A minibinder for an actinomycete pyridoxamine 5'-phosphate oxidase domain protein

The starting design was a 74-residue minibinder that laid its first helix across the target, a pyridoxamine 5'-phosphate oxidase N-terminal domain-containing protein from Actinomycetes. All structures and binding outcomes here were computed, and none was measured.

Target sequence: MKTRVANEEEQKPGAGPAPRPLTDEELSRLLREQQFAVLATVKRSGHPHLSTVLHHWSPEERVVRISTTADRLKVRQLRRDPHAALHVSGPNVWSFAVAEGEAEISEVTTVPGDAVGRELLALTPGFDDPKDEAAFLEQMVADRRVVIRIRVSRLYGTALDIPTSD

Starting binder: NGKMSEEEEKKAEIKRNAGTLQIELTLIDMLAFLEDLADADESGDNGDSIIEEIGKFFNFLERLIRDIKELMAV

Backbone model:
Amino acid sequence: MKTRVANEEEQKPGAGPAPRPLTDEELSRLLREQQFAVLATVKRSGHPHLSTVLHHWSPEERVVRISTTADRLKVRQLRRDPHAALHVSGPNVWSFAVAEGEAEISEVTTVPGDAVGRELLALTPGFDDPKDEAAFLEQMVADRRVVIRIRVSRLYGTALDIPTSD
Amino acid sequence: NGKMSEEEEKKAEIKRNAGTLQIELTLIDMLAFLEDLADADESGDNGDSIIEEIGKFFNFLERLIRDIKELMAV
Repeated sequence: MKTRVANEEEQKPGAGPAPRPLTDEELSRLLREQQFAVLATVKRSGHPHLSTVLHHWSPEERVVRISTTADRLKVRQLRRDPHAALHVSGPNVWSFAVAEGEAEISEVTTVPGDAVGRELLALTPGFDDPKDEAAFLEQMVADRRVVIRIRVSRLYGTALDIPTSD
Repeated sequence: NGKMSEEEEKKAEIKRNAGTLQIELTLIDMLAFLEDLADADESGDNGDSIIEEIGKFFNFLERLIRDIKELMAV
């Protein structure tokens, strides 16, 4: 019987600690605070299709919403196979969050201020000037926009707690 | 004295925020277009209008330049 010497990692000042799982609150905060994400959708081949998106996280509904145009590959892929994942990196690259779920695609907004158009407006900080709001809603119709809604069934991520010299 | 400057500054900030959103939407649409163009096999090569797709990209560039100029004028 051979004894395997445990690879005892000597504790060095500033050495990289083991990953710490993030709490739901921390994960939700990353999703809310990070502006851009990578969306993974399923290609016909079974390989992931990766795209950069602006996302909106609703922690109350546990839904990720993404504004896009109706003719994108990601939209066609999600209509065929609704499995999706969304990855955000933390601001200093030492943390991340992944939201997994199944997507549905809204109707195309066709009249400024219709239900989908108002859903799209809700993904913005909003406009104080009614003329800017109206222009936004008109642009959404002109773009033939839809909302991708991902109902998140699993949210996970980790961080490395990097020691500081403070 | 601060009230006169604050109202005018708030209106300018709102206009800048609208312009910034417009630029961000244009950039995201450009990225989505480029991502689709780059993955030609998945798109199903039914894009018999590759030249039209390139023309759409230049239209995005023109929109972006206009949006930036409008934002800088605020």

At the centre, binder Ile28, Leu31 and Glu35 rested on target strands carrying Phe36 and Ser51 to Leu54, while binder Asp29 paired with target Arg145. At one end, Ala18 and Leu21 met the target's Phe127 and Pro125. At the other, Asp36, Asp39 and Glu42 formed salt bridges with target Arg72, Lys43 and Arg80.

1. Phe33Gln/Asp39Gln rendered the binder less potent than the start in the prediction. Position 39 traded its salt bridge with target Lys43 for a hydrogen bond to target His49, and nearby binder Glu42 lost contacts too. Position 33 only grazed target Arg72 either way. The lost charge pair may have mattered, but the two changes could not be separated.

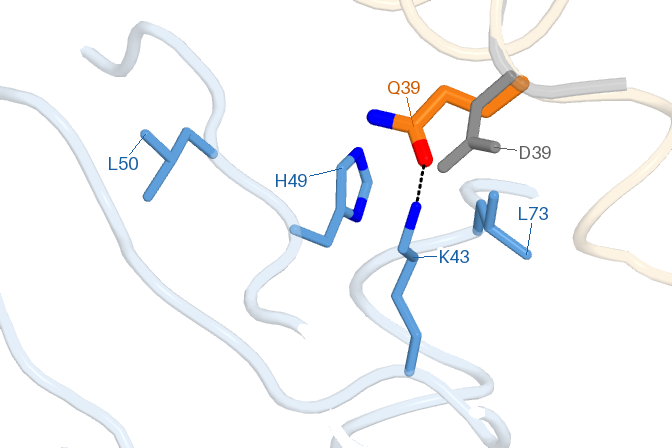
Asp39Gln, with the old side chain in gray, the new one in orange and target residues, including Lys43 and His49, in blue. Dashes in these pictures mark polar contacts in a single prediction; the text goes by what most predictions agree on, which may be fewer bonds.

2. With Asp29Leu/Asp39Met, predicted affinity fell sharply. The binder could no longer be placed reliably, so there were no new contacts to read. Both changes put a hydrophobic side chain where a carboxylate had met a positive charge, and losing the bridges to target Arg145 and Lys43 together was a plausible cause.

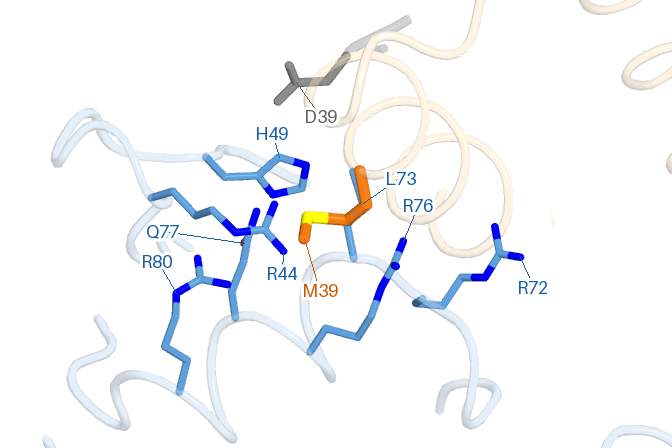
Asp39Met, laid onto the earlier design's pose, near target Arg44, His49 and Leu73.

3. Ile14His/Asp39Trp was expected to lower affinity. His14 hydrogen-bonded to target Asp128 and the backbone of Pro125 and Gly126, a loop that isoleucine had scarcely reached. Trp39 leaned on target Leu73 in place of the Lys43 bridge, and binder Leu31 and Glu35 let go of target Thr52. The losses apparently outweighed the new bonds.

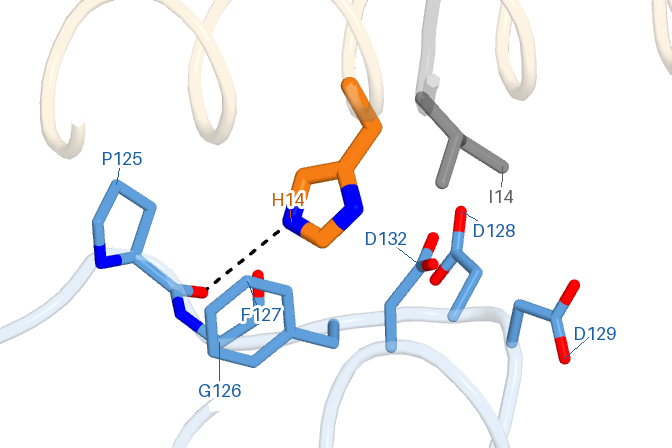
Ile14His beside target Pro125, Gly126, Phe127 and Asp128.

4. For Ala32Leu, modelled binding deteriorated severely, and no dependable pose emerged. Ala32 had lain close enough to target Arg72 to form a hydrogen bond through its backbone. I would infer that the helix approached too closely there to accommodate leucine. The start remained the incumbent.

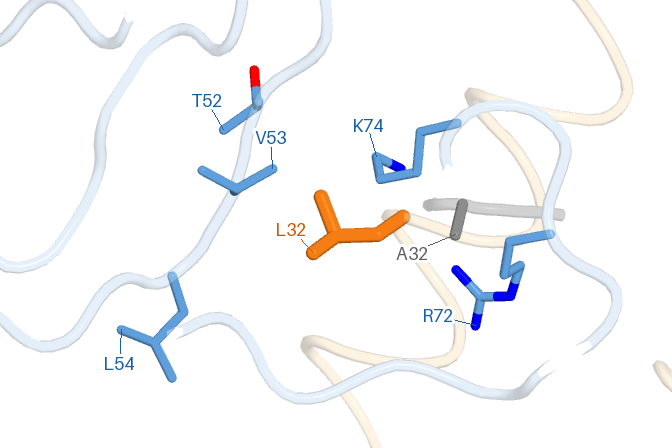
Ala32Leu with target Thr52, Val53, Leu54, Arg72 and Lys74.

5. As for Gly19Leu/Ser43Ala, the binder ended up binding better in the model, and this design became the incumbent. Ala43 kept serine's contact with target Leu73 and added a backbone hydrogen bond to target Arg76, although binder Glu35 lost its bond to target Thr52. Leu19 made no persistent contact, but replacing glycine generally steadies a helix, so either change could have helped.

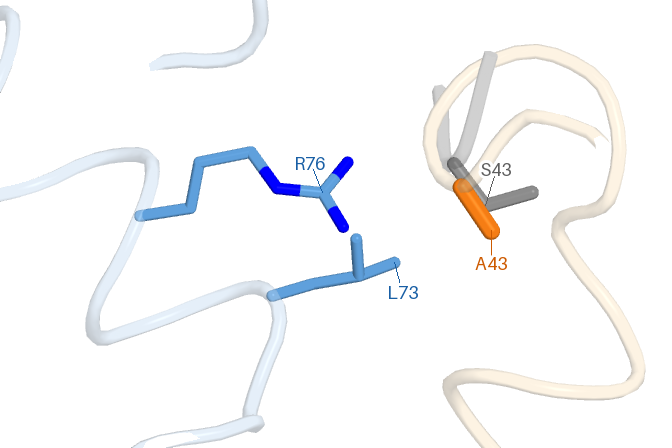
Ser43Ala next to target Leu73 and Arg76.

6. Ile28Gln/Asp29Glu made the binder less potent than the incumbent, by prediction. Ile28 had covered target Phe36, Thr52, Val53 and Leu54, whereas glutamine reached only Leu54. Glu29 retained the bridge to target Arg145 and added hydrogen bonds to target Thr68 and Thr69. A polar amide on a largely hydrophobic patch seemed the likelier liability, though it was not tested alone.

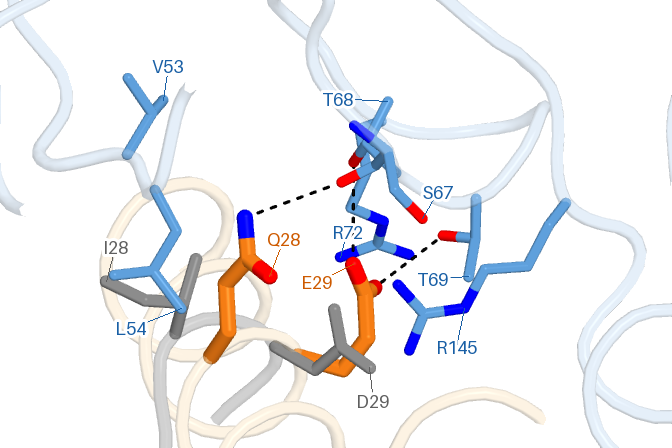
Ile28Gln/Asp29Glu facing target Val53, Leu54, Thr68, Thr69 and Arg145.

7. Glu70Tyr, in the binder's second helix, was expected to leave affinity intact. Glutamate had sat near the like charge of target Asp132, and tyrosine found no lasting partner. That repulsion was presumably too peripheral to cost much, and the change was not kept.

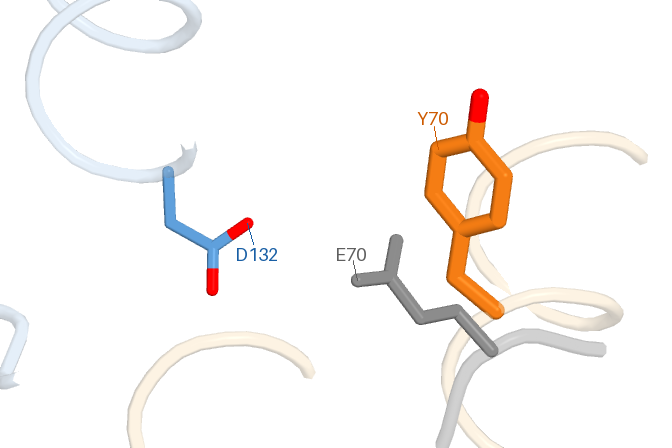
Glu70Tyr and target Asp132.

8. With Gln22Arg/Asp29Ala, computed affinity dropped steeply. Gln22 had lain against target Phe127, while arginine merely brushed target Ala135 and Gln139. Ala29 could not pair with target Arg145, and binder Leu25 lost that arginine too. New second-helix contacts, including a bridge from binder Glu53 to target Arg72, did not compensate. As in design 2, a large loss accompanied removal of the acid at 29, again alongside another change.

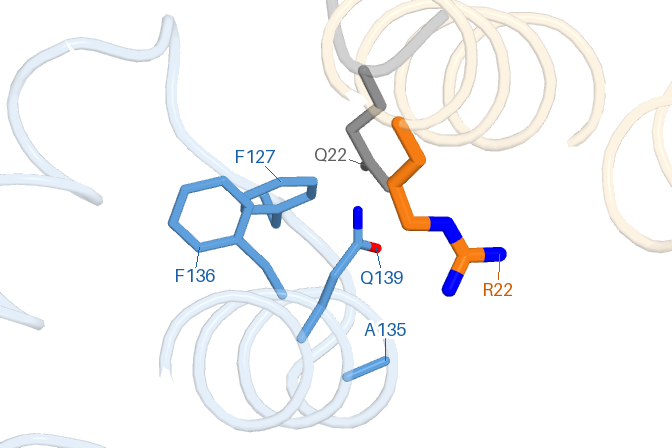
Gln22Arg among target Phe127, Ala135, Phe136 and Gln139.

9. For Glu35Arg, predicted binding persisted about unchanged, and the incumbent stayed. The side chain moved from target Ser51 to His49 and hydrogen-bonded to the backbone of target Leu50, while binder Leu31 lost target Thr52. Tolerance of a charge reversal suggested that this site accepted a long polar side chain of either sign.

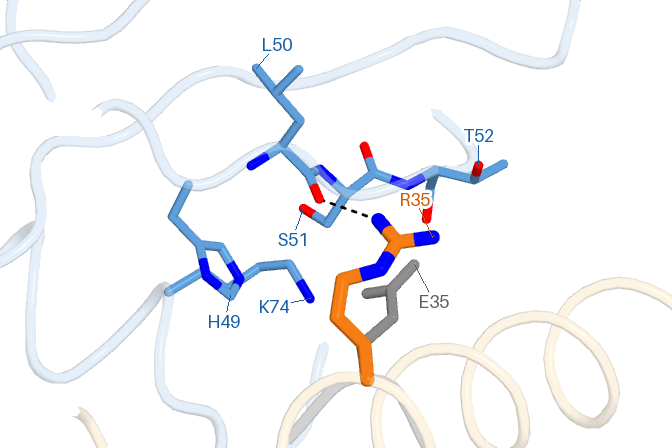
Glu35Arg along target His49, Leu50, Ser51 and Thr52.

10. As for Phe33Ile, the design came out binding far better in the prediction and became the incumbent. Direct contacts did not explain this, since both side chains only skimmed target Arg72. Elsewhere, binder Glu35 recovered its bond to the backbone of target Thr52, while Ile28 lost target Leu54 and Ala32 its bond to Arg72. The smaller, branched side chain may have let the binder's helices settle more favorably.

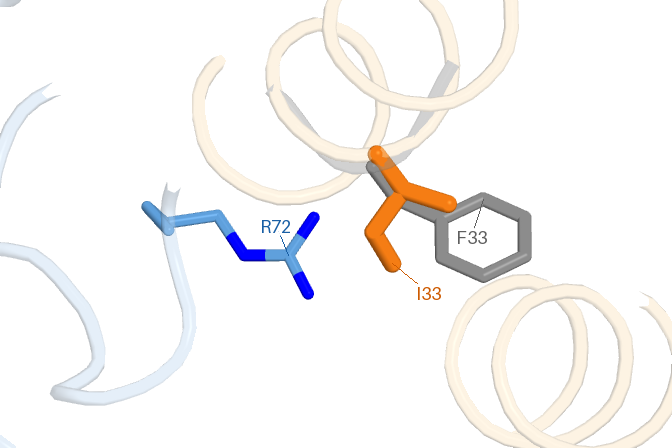
Phe33Ile beside target Arg72.

11. Ile14His left the modelled binder about as potent as the incumbent and was not carried forward. Isoleucine's packing against target Phe127 and Asp128 gave way to the hydrogen bonds seen in design 3, while binder Lys11 and Leu21 lost contacts with the same loop. This looked like an even trade, and it pointed to Trp39 as the trouble in design 3, albeit on a different background.

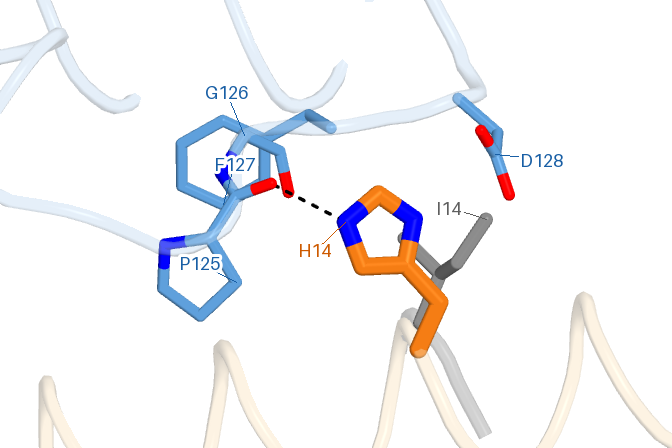
Ile14His at the target loop from Pro125 to Asp128.

12. With Ile14His/Ile28Met, predicted affinity stayed put, as did the incumbent. His14 behaved much as before, and Met28 covered target Phe36, Thr52 and Val53 just as isoleucine had. Set against glutamine in design 6, this suggested that hydrophobic character mattered more at 28 than exact shape.

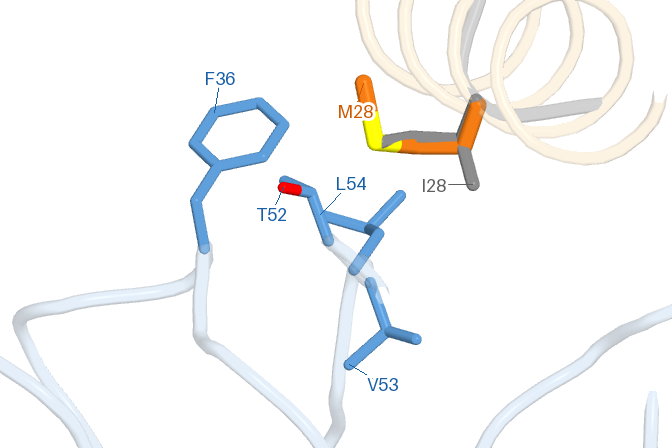
Ile28Met over target Phe36, Thr52, Val53 and Leu54.

13. Ile33Ala/Glu53Gln was expected to weaken binding. On the second helix, Gln53 escaped the like charge of target Asp71 but reduced a salt bridge with target Arg72 to a hydrogen bond. Ala33, like isoleucine, hardly met that arginine. Either the weaker pairing or the loss of hydrophobic bulk at 33 could have been responsible.

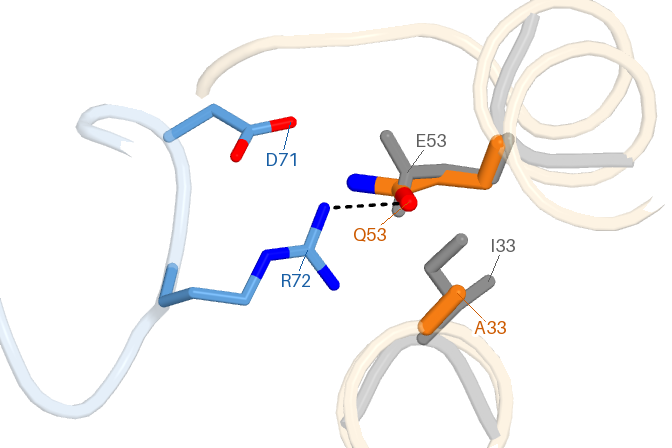
Ile33Ala/Glu53Gln near target Asp71 and Arg72.

14. For Leu21Tyr/Asp45Tyr, computed binding improved, giving a new incumbent. Leu21 had touched target Thr124 and Pro125. The larger ring kept both and reached target Leu123 and Leu54 as well, spanning loop and strand. Tyr45, in the binder's loop, only grazed target Arg72, and aspartate had had no regular partner. The broader packing at 21 was the more evident explanation, although neither change was isolated.

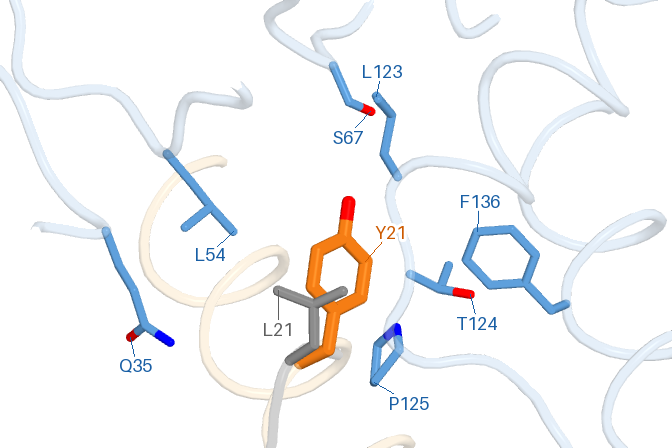
Leu21Tyr with target Leu54, Leu123, Thr124 and Pro125.

15. As for Ile28Met/Ala32Ser, the binder was predicted to bind about as well as before, and neither change was kept. Methionine again matched isoleucine on target Phe36, Thr52 and Val53. Serine, like alanine, made only glancing contact with target Arg72 and Lys74, which fitted the idea that leucine had simply been too large at 32.

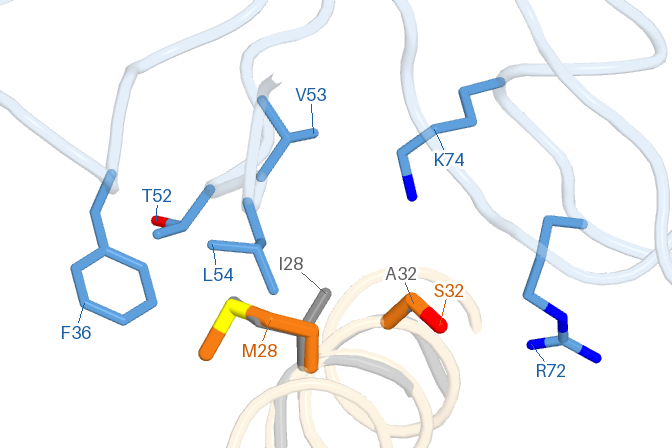
Ile28Met/Ala32Ser opposite target Phe36, Thr52, Val53, Arg72 and Lys74.

16. Ile14Arg/Asp29Glu left predicted potency level with the incumbent's. Arg14 gained a salt bridge to target Asp128 but gave up target Phe127. Glu29 held target Arg145, added a bridge to target Arg72 and hydrogen-bonded to target Thr68 and Thr69. The extra polar contacts brought no net gain, perhaps because burying charged groups costs hydration. The tolerance of Glu29 here also strengthened the case against Gln28 in design 6.

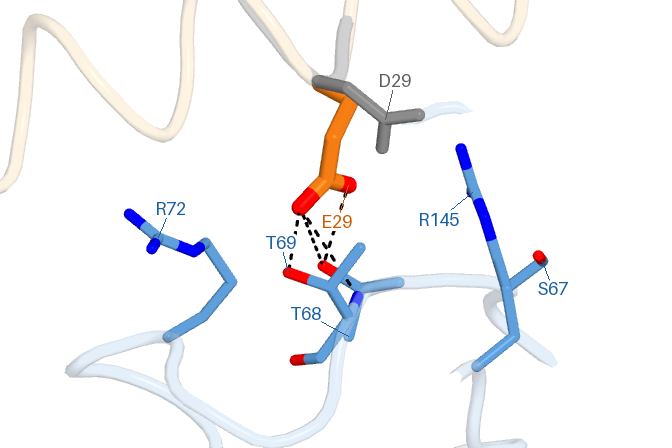
Asp29Glu among target Thr68, Thr69, Arg72 and Arg145.

The best overall was design 14, which carried Gly19Leu/Leu21Tyr/Phe33Ile/Ser43Ala/Asp45Tyr. It was predicted to bind far better than the start, with a confidently modelled interface.

Final binder: NGKMSEEEEKKAEIKRNALTYQIELTLIDMLAILEDLADADEAGYNGDSIIEEIGKFFNFLERLIRDIKELMAV

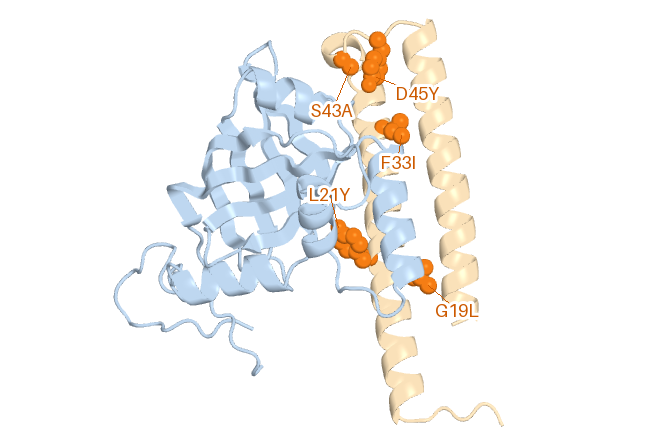
The final complex, with the target in pale blue, the binder in pale orange and side chains that differ from the start as orange spheres.

The predictions favored a helix with a hydrophobic centre and acidic anchors. Binder position 28 suited isoleucine or methionine against target Phe36, Thr52 and Val53, and the best design used tyrosine at 21 to reach from target Leu54 to Pro125. Position 32 suited a small residue, alanine or serine. Isoleucine in place of phenylalanine at 33 gave the clearest single gain despite hardly meeting the target, while Leu19 and Ala43 helped as a pair.

Among the charges, the models favored aspartate or glutamate at 29 for target Arg145, Asp39 for target Lys43 and possibly Glu53 for target Arg72, although these acids were only ever removed alongside another change. Binder Asp36 and Glu42 also carried contacts but were never varied. Changes at 14, 35 and 70 were tolerated without benefit. The predictions argued against bulk at 32, a polar side chain at 28 and giving up the acid at 29 or 39.